# Reading a Minibinder Interface, One Edit at a Time

The target is an aromatic ring hydroxylase from the Parcubacteria group; the sequence may be one domain of it.

Target sequence: METDTIITQLQTVKDPEIGLDVYSLGLIYEIKPDGEAVSLTITYTTPFCPYGEQMKEDIREAVKQAGASPVEIEVTFDPPWQPPSDLRELLGV

Starting design, a 63-residue minibinder: SMLERIIADMERELADLERQMNAILRSGDPEGRKGPRYMALAKRHYRINLARHVDRLILAEMQ

Predicted complex (target, then binder):
Amino acid sequence: METDTIITQLQTVKDPEIGLDVYSLGLIYEIKPDGEAVSLTITYTTPFCPYGEQMKEDIREAVKQAGASPVEIEVTFDPPWQPPSDLRELLGV
Amino acid sequence: SMLERIIADMERELADLERQMNAILRSGDPEGRKGPRYMALAKRHYRINLARHVDRLILAEMQ
């Protein structure tokens, strides 16, 4: 399975407060395809993220839409999230 | 600078919000992270944390 197909689907998943997609926000630390199976390592902007469970399930569904089966997702805060260098540009601020 | 003071104020508020959220979790509230008070605190924390990161990027560009 091609990583670009997975990334395209991840770009449909938006953080509901920030309004940017999870890939552009830098929330996806690792994408490991293995045949049709895909393992992801993801993070959130803070461990207190109120949208975390919903975003994780939205990510799972998006990766399934790319053709993956099964999909495994690990959430980590090590390293802690750092904003992408273009965050201001993406937000228009 | 003004921006440094704004960032420091945001960091103090974030710490206070975290204390309140953790107190809810320690209280044994059966709704926990799904309760309306916790959720309101978490959403405010989320907005302020984003603003802090944006202001830190602005500060870095000034240096």

Every structure and every binding outcome below is a computer prediction, and none of it has been measured in a laboratory.

## Helix 1 facing F48

Begin with M21, on the binder's first helix, where its flexible side chain rests against the target's F48. What happens with M21L, which trades one nonpolar side chain for another of similar size but different shape?

Prediction: the modelled interface improves, and M21L joins the running best. L21 still sits against F48. Elsewhere, the side chain of the binder's R33 gains an H-bond to the backbone of the target's P47, while H45 loses its contact with F48 and Y46 loses its contacts with T45 and T46. Leucine plausibly suits the aromatic ring of F48, but with contacts both won and lost, the reason for the gain stays open.

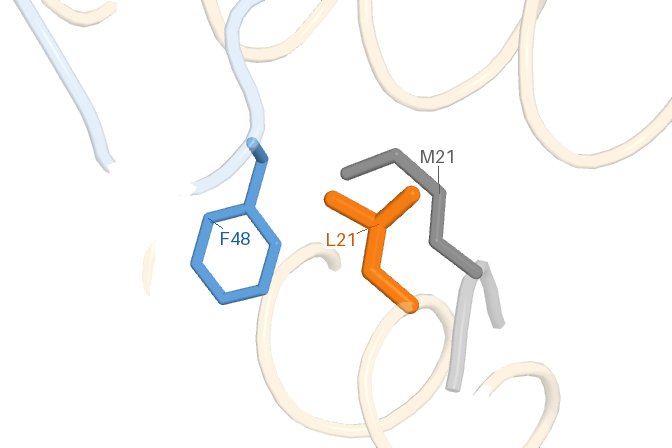
Close-up of M21L beside the target's F48, with the old side chain in gray, the new one in orange and the target residue in blue. Dashes in these pictures mark polar contacts in a single prediction; the text goes by what most predictions agree on, which may be fewer bonds.

## Helix 2 along P50, T46 and D15

Now cross to the second helix. M39 lies against the target's P50, one nonpolar group beside another. If M39Q puts a polar amide there instead, how much does the interface notice?

Prediction: the edit is tolerated, with no real change, and the running best keeps M39. Q39 has only a marginal contact with P50. The likely inference is that the methionine's contact contributes little to the predicted binding, so thinning it costs little.

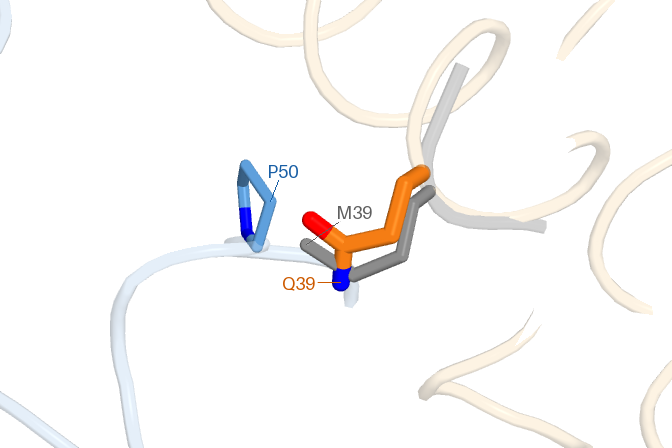
Close-up of M39Q beside the target's P50.

A little further along the helix, H45 touches the target's T46, a residue with a hydroxyl group. H45D replaces the histidine ring with a smaller, negatively charged side chain. Does T46 make a better neighbor for the acid or for the ring?

Prediction: H45D is expected to enhance affinity, and it is carried forward. D45 forms an H-bond with T46, where H45 showed packing alone. A polar partner for a polar residue is a reasonable explanation, though a tentative one, since a single H-bond need not account for the whole gain.

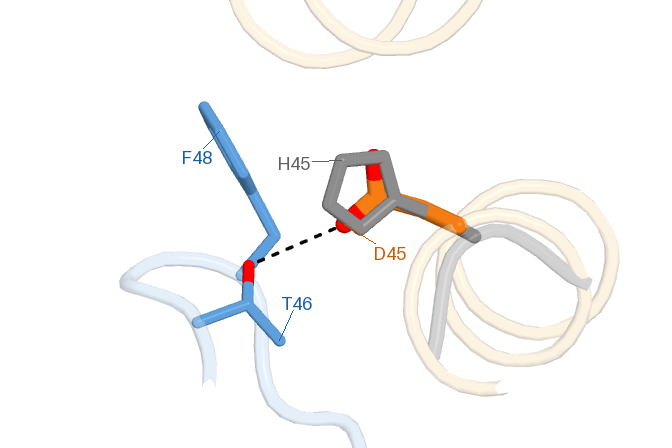
Close-up of H45D beside the target's T46 and F48.

Next comes a double mutant, Y46R/H53K. Y46 is a busy residue: it H-bonds to the target's D15 and packs against D15, E17, I18, C49, P50 and Y51. Further down the helix, H53 rests on W81 and P83. What if both positions carry a positive charge?

Prediction: binding is modelled as about the same, so the running best stands. R46 forms salt bridges with D15 and E17 but keeps packing only with Y51. K53 still covers W81 and P83, and its side chain adds an H-bond to the backbone of W81. The H-bond between D45 and T46 disappears. Perhaps the new charge pairs offset the lost tyrosine packing, but the two edits were made together and cannot be judged separately.

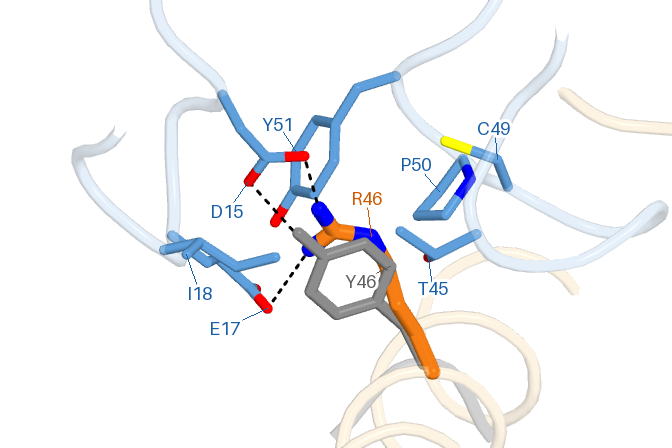
Close-up of Y46R beside the target's D15, E17, I18, T45, C49, P50 and Y51.

A42 is one of the smallest side chains in the interface, and it sits against the target's P50. A42V adds just two carbons. Is a little more nonpolar surface a bonus here?

Prediction: the edit is strongly damaging, and A42 stays in the running best. V42 reaches both P50 and F48, so its own contacts actually grow. Its neighbors lose out: K43 comes away from P50 and Y51, and R47 loses a salt bridge with E17. The likely reading is that the added bulk fits poorly and disturbs the residues around it.

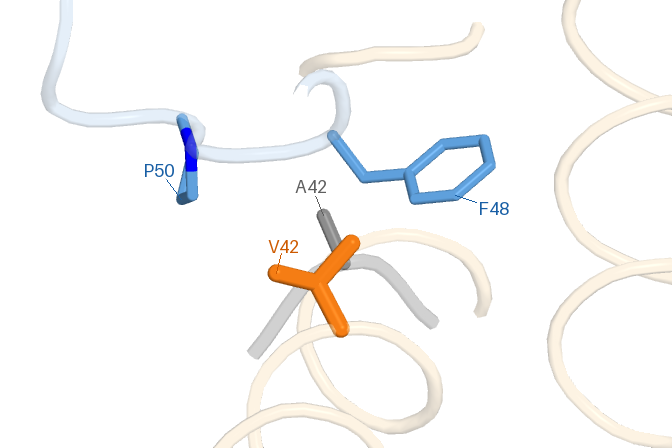
Close-up of A42V beside the target's F48 and P50.

## Helix 1 and F48, one residue along

Back on the first helix, N22 sits next to L21 and also touches F48. Since F48 is aromatic and nonpolar, would N22L, with its greasier side chain, make more of it?

Prediction: the interface is modelled as essentially unchanged, and N22 is retained. L22 touches F48 just as N22 did. One inference is that F48 already has enough nonpolar company from the binder, so another leucine adds little.

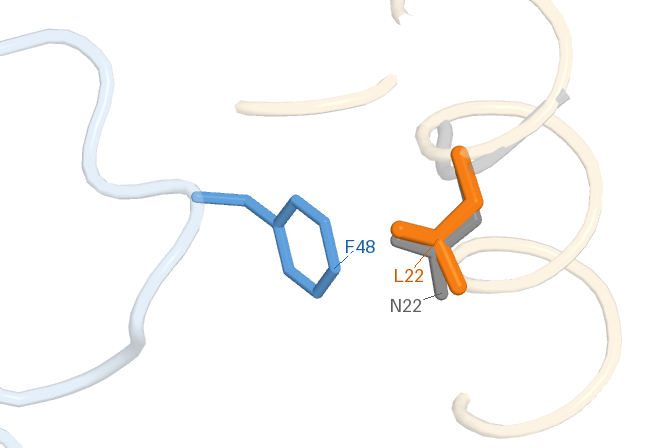
Close-up of N22L beside the target's F48.

What if both neighbors change at once? L21Y/N22M puts a large aromatic ring where L21 meets F48, and a long, flexible nonpolar chain where N22 meets it.

Prediction: this mutant is expected to reduce affinity severely, and the running best keeps L21 and N22. The model no longer places the binder with confidence, so no new contacts can be read. Tyrosine's greater size may be hard to fit at position 21, but the methionine came with it, and nothing here separates the two.

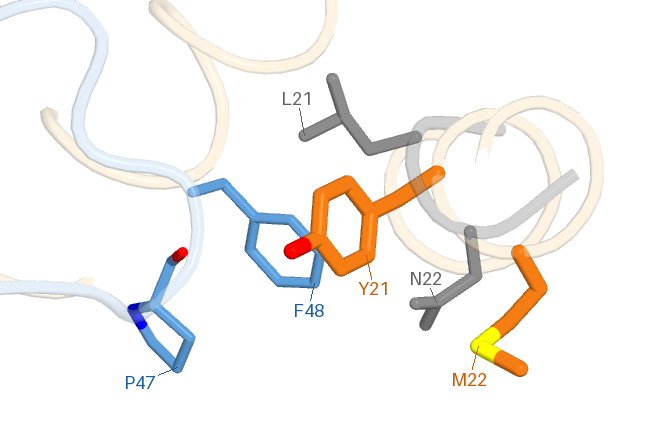
Close-up of L21Y/N22M, laid onto the earlier design's pose, beside the target's P47 and F48.

## Helix 2 toward L87 and L91

V54 lies well along the second helix, making only slight contact with the target's L87, R88, L91 and V93. With so little touching, does V54N, a polar side chain of similar size, matter?

Prediction: the modelled interface deteriorates sharply, and V54 remains. N54 keeps only faint contact with R88 and V93, losing both leucines, even as L50 picks up T45 and W81. A polar amide is a poor match for leucines, which may be part of the answer. Still, contacts this slight do not explain so large a drop.

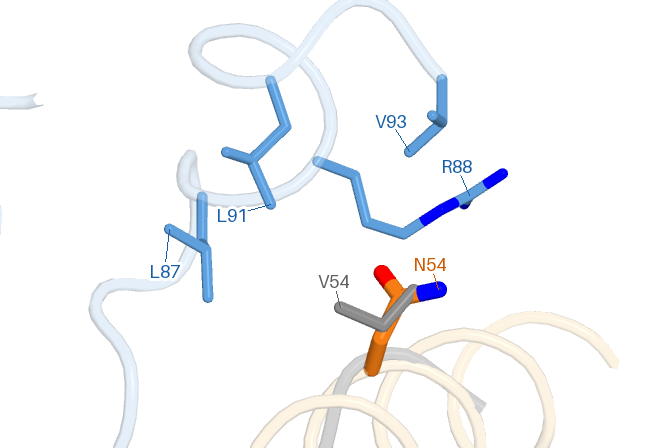
Close-up of V54N beside the target's L87, R88, L91 and V93.

Consider another pair, A42K/L50H. A42 is the small residue against P50, and L50 is a nonpolar one against the target's I18. The mutant puts a long charged chain at the first and a polar ring at the second. Can the helix carry both?

Prediction: binding is predicted to weaken greatly, and neither edit is kept. The complex is not placed reliably, so the new contacts are unknown. Added bulk at 42 and added polarity beside I18 are both plausible causes, and the mutant does not tell them apart.

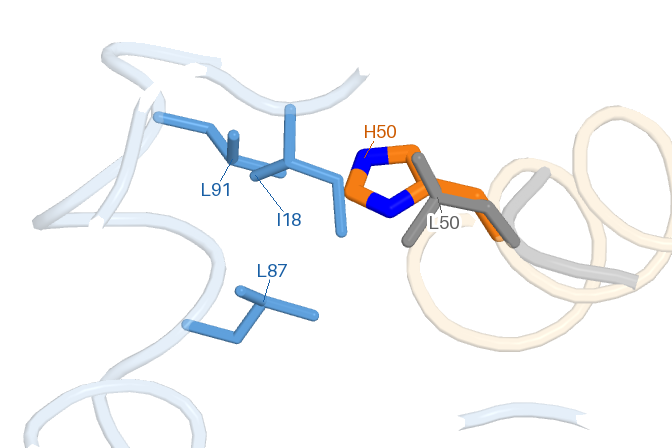
Close-up of L50H, laid onto the earlier design's pose, beside the target's I18, L87 and L91.

## E18 on helix 1, H53 on helix 2

E18 is charged, yet its contact in the model is with the nonpolar F48. Does that charge do any work? E18N removes it and shortens the side chain.

Prediction: the edit is tolerated, leaving the outcome level and E18 in place. N18 still touches F48. The negative charge therefore seems unimportant here, which fits the absence of any charged partner among its contacts.

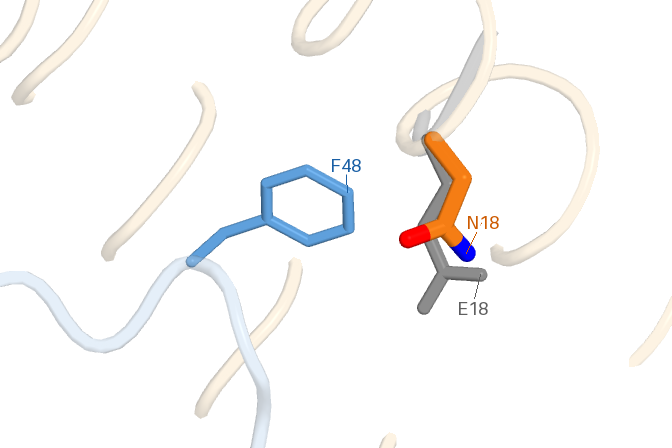
Close-up of E18N beside the target's F48.

H53 covers the target's W81 and P83. H53V offers a smaller, fully nonpolar side chain to the same pair. Is the histidine ring needed?

Prediction: H53V is expected to leave affinity about where it was, and H53 stays. V53 keeps both W81 and P83. Nearby, N49 gains contact with T46 and L57 with L87, while D45 loses its H-bond to T46. This surface seems undemanding about chemistry, provided that something covers it.

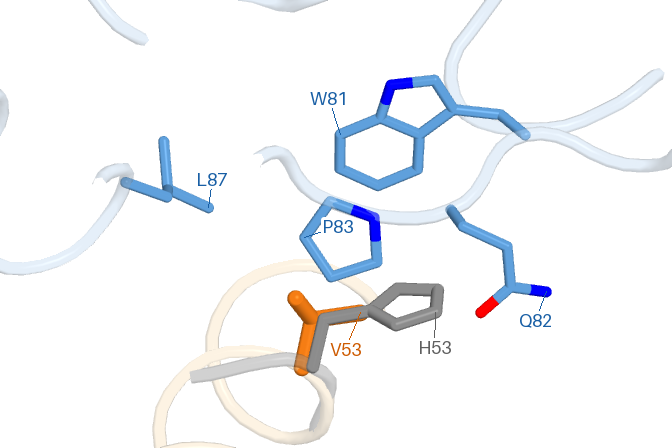
Close-up of H53V beside the target's W81, Q82, P83 and L87.

## Helix 2 between I18 and R88

Return to L50, which touches only I18, and pair it with E61, which forms a salt bridge with the target's R88 near the helix's end. L50F/E61D enlarges the first side chain into an aromatic ring and shortens the second while keeping its charge. Does either change show?

Prediction: together the edits are predicted to strengthen binding, and both enter the running best. F50 reaches I18, L25, W81, L87 and L91 on the target, while D61 keeps the salt bridge with R88. L57 also gains L87, and R47 loses its salt bridge with E17. The wider nonpolar contact around F50 is a likely contributor, but E61D was never tried alone, so the credit remains shared.

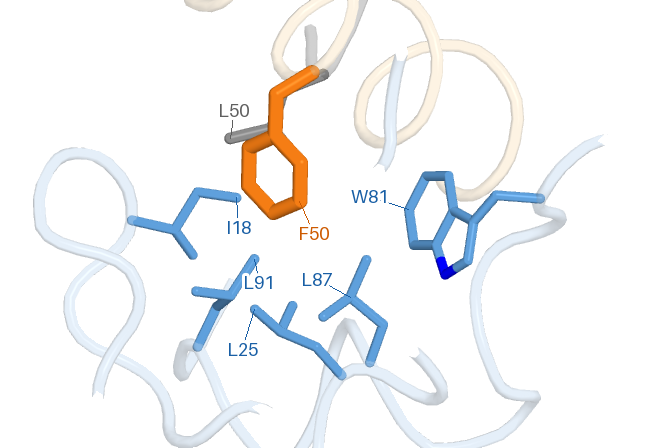
Close-up of L50F beside the target's I18, L25, W81, L87 and L91.

K43 packs against P50 and Y51, with no acidic partner in sight. If its positive charge has no obvious mate, might K43L serve just as well?

Prediction: the edit is heavily damaging, and K43 is kept. The model loses its confident placement of the binder, so L43 has no contacts to report. The lost charge or length may matter, but the lysine's known contacts do not show why.

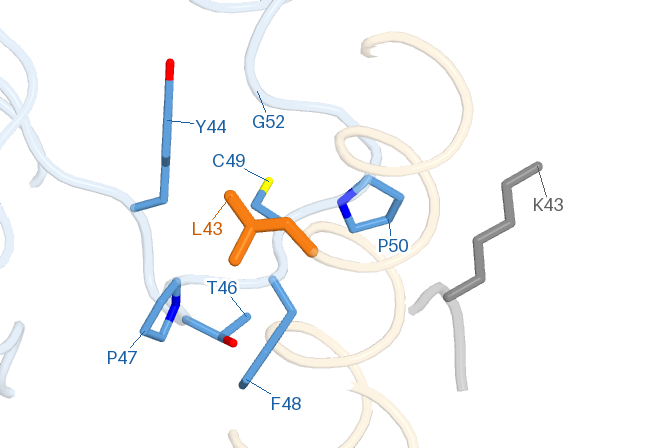
Close-up of K43L, laid onto the earlier design's pose, beside the target's Y44, T46, P47, F48, C49, P50 and G52.

F50 now spans I18, L25, W81, L87 and L91. Is its aromatic ring essential, or would any large nonpolar side chain do? F50M is the test.

Prediction: the modelled interface holds steady, and F50 remains in the running best. M50 touches I18, T45 and W81, giving up L25, L87 and L91. Y38 gains a side-chain H-bond to the backbone of F48 and N49 touches T46, while D45 loses its H-bond to T46 and Y46 its packing there. Nonpolar bulk, rather than aromaticity, may be what counts at position 50.

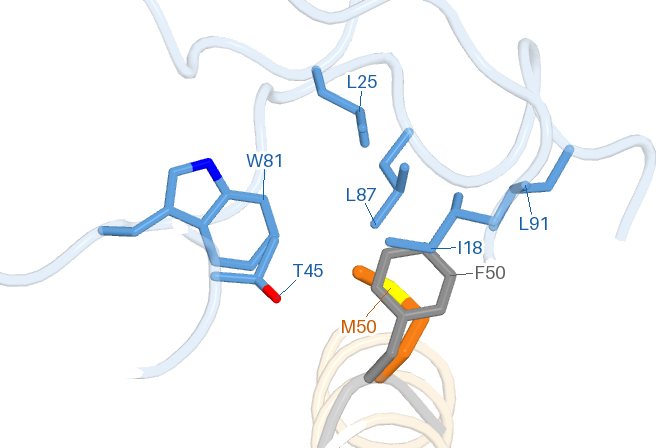
Close-up of F50M beside the target's I18, L25, T45, W81, L87 and L91.

The next mutant, D45T/I58Q, makes two milder swaps. D45 holds an H-bond to T46, and I58 packs against R88. Can an uncharged hydroxyl and a polar amide stand in for them?

Prediction: binding is predicted to weaken, plainly though not drastically, and both original residues stay. T45 makes no steady contact with the target, while Q58 remains against R88. R47 regains its salt bridge with E17, but the binder's own L25 loses F48. Losing the aspartate's polar contact may contribute, yet other mutants lost that H-bond without harm, so it cannot be the whole story.

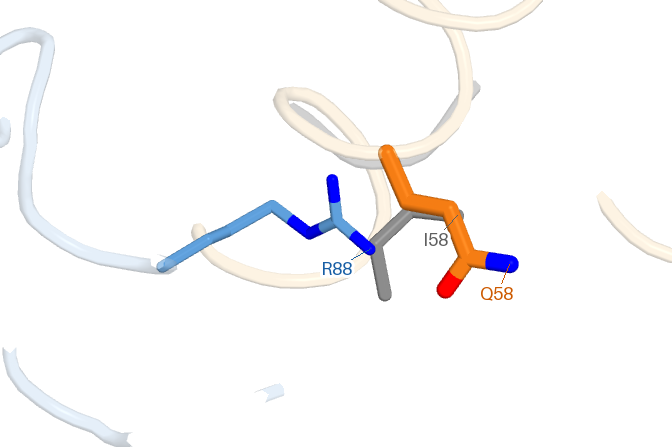
Close-up of I58Q beside the target's R88.

Y46F/F50K poses a sharper question. Y46 H-bonds to D15 and packs widely, from D15, E17 and I18 to T46, C49, P50 and Y51; F50 covers its nonpolar patch. What follows from removing the tyrosine's hydroxyl and placing a charge at position 50?

Prediction: the pair is strongly damaging, and neither edit is carried forward. F46 loses the H-bond along with D15, T46 and Y51, keeping E17, I18, C49 and P50. K50 keeps only I18. A charged lysine suits that nonpolar patch poorly, and phenylalanine cannot replace the hydroxyl's H-bond, but the share of each is unresolved.

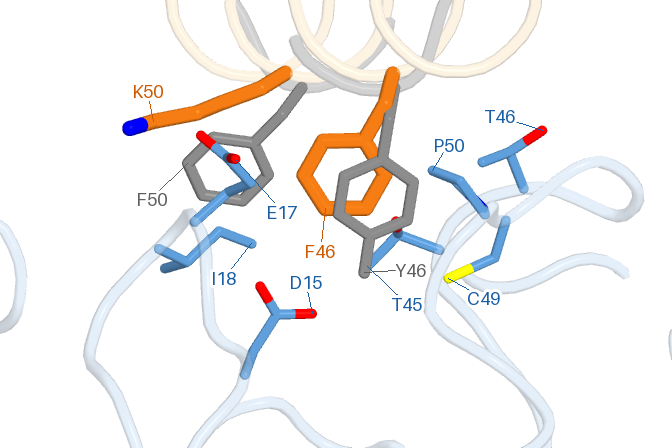
Close-up of Y46F/F50K beside the target's D15, E17, I18, T45, T46, C49 and P50.

## Y38 at the start of helix 2

Y38 makes only a fleeting contact with F48. Does Y38N, which swaps its ring for a small polar amide, make any difference?

Prediction: the interface deteriorates badly in the model, and Y38 stays. The binder is no longer placed confidently, so N38 shows no readable contacts. Losing an aromatic ring near F48 may hurt, but so slight a contact does not account for the size of the fall.

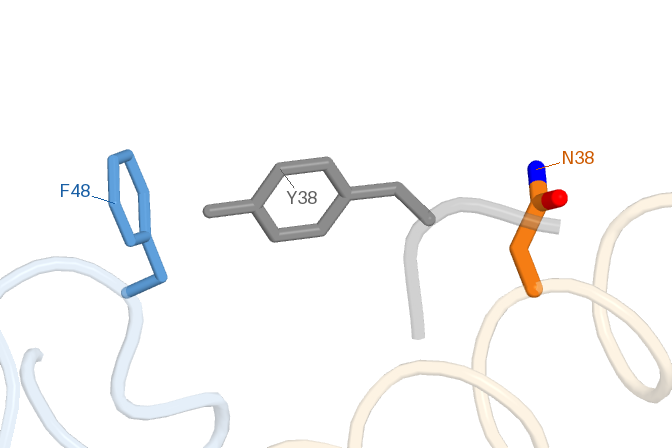
Close-up of Y38N beside the target's F48.

## The whole interface

The overall best is the L50F/E61D mutant, which also carries M21L and H45D. It is predicted to be far better than the starting design.

Final design: SMLERIIADMERELADLERQLNAILRSGDPEGRKGPRYMALAKRDYRINFARHVDRLILADMQ

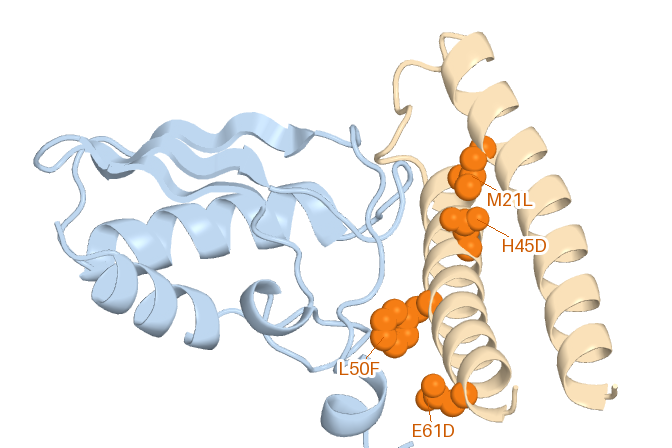
The whole final complex, with the target in pale blue, the binder in pale orange and the side chains that differ from the start shown as orange spheres.

## What this target wants from a binder

Around the target's F48, the predictions favor nonpolar contact from helix 1, with leucine preferred to methionine at position 21. Positions 18 and 22 are more forgiving: each accepted a change while keeping its contact. Tyrosine at 21 together with methionine at 22 is best avoided, though the culprit is unknown.

Along P50, they favor a small alanine at 42, since valine alone was costly, and lysine at 43, for reasons the contacts leave unclear. Position 39 accepts methionine or glutamine. Y38 also looks worth keeping despite its slight contact.

Near T46, aspartate at 45 is favored over histidine, although its H-bond is not indispensable. Beside D15 and E17, tyrosine at 46 combines an H-bond with broad packing; arginine was tolerated there, but only alongside a change at 53.

For the patch formed by I18, W81 and the leucines, the predictions favor a large nonpolar side chain at 50, either phenylalanine or methionine. Histidine and lysine there appeared only in poor double mutants, so the warning against them is reasonable but not isolated. Valine at 54 should stay nonpolar rather than become asparagine, while 53 has more freedom over W81 and P83. Finally, an acid at 61 can pair with R88; whether aspartate is better than glutamate remains untested on its own.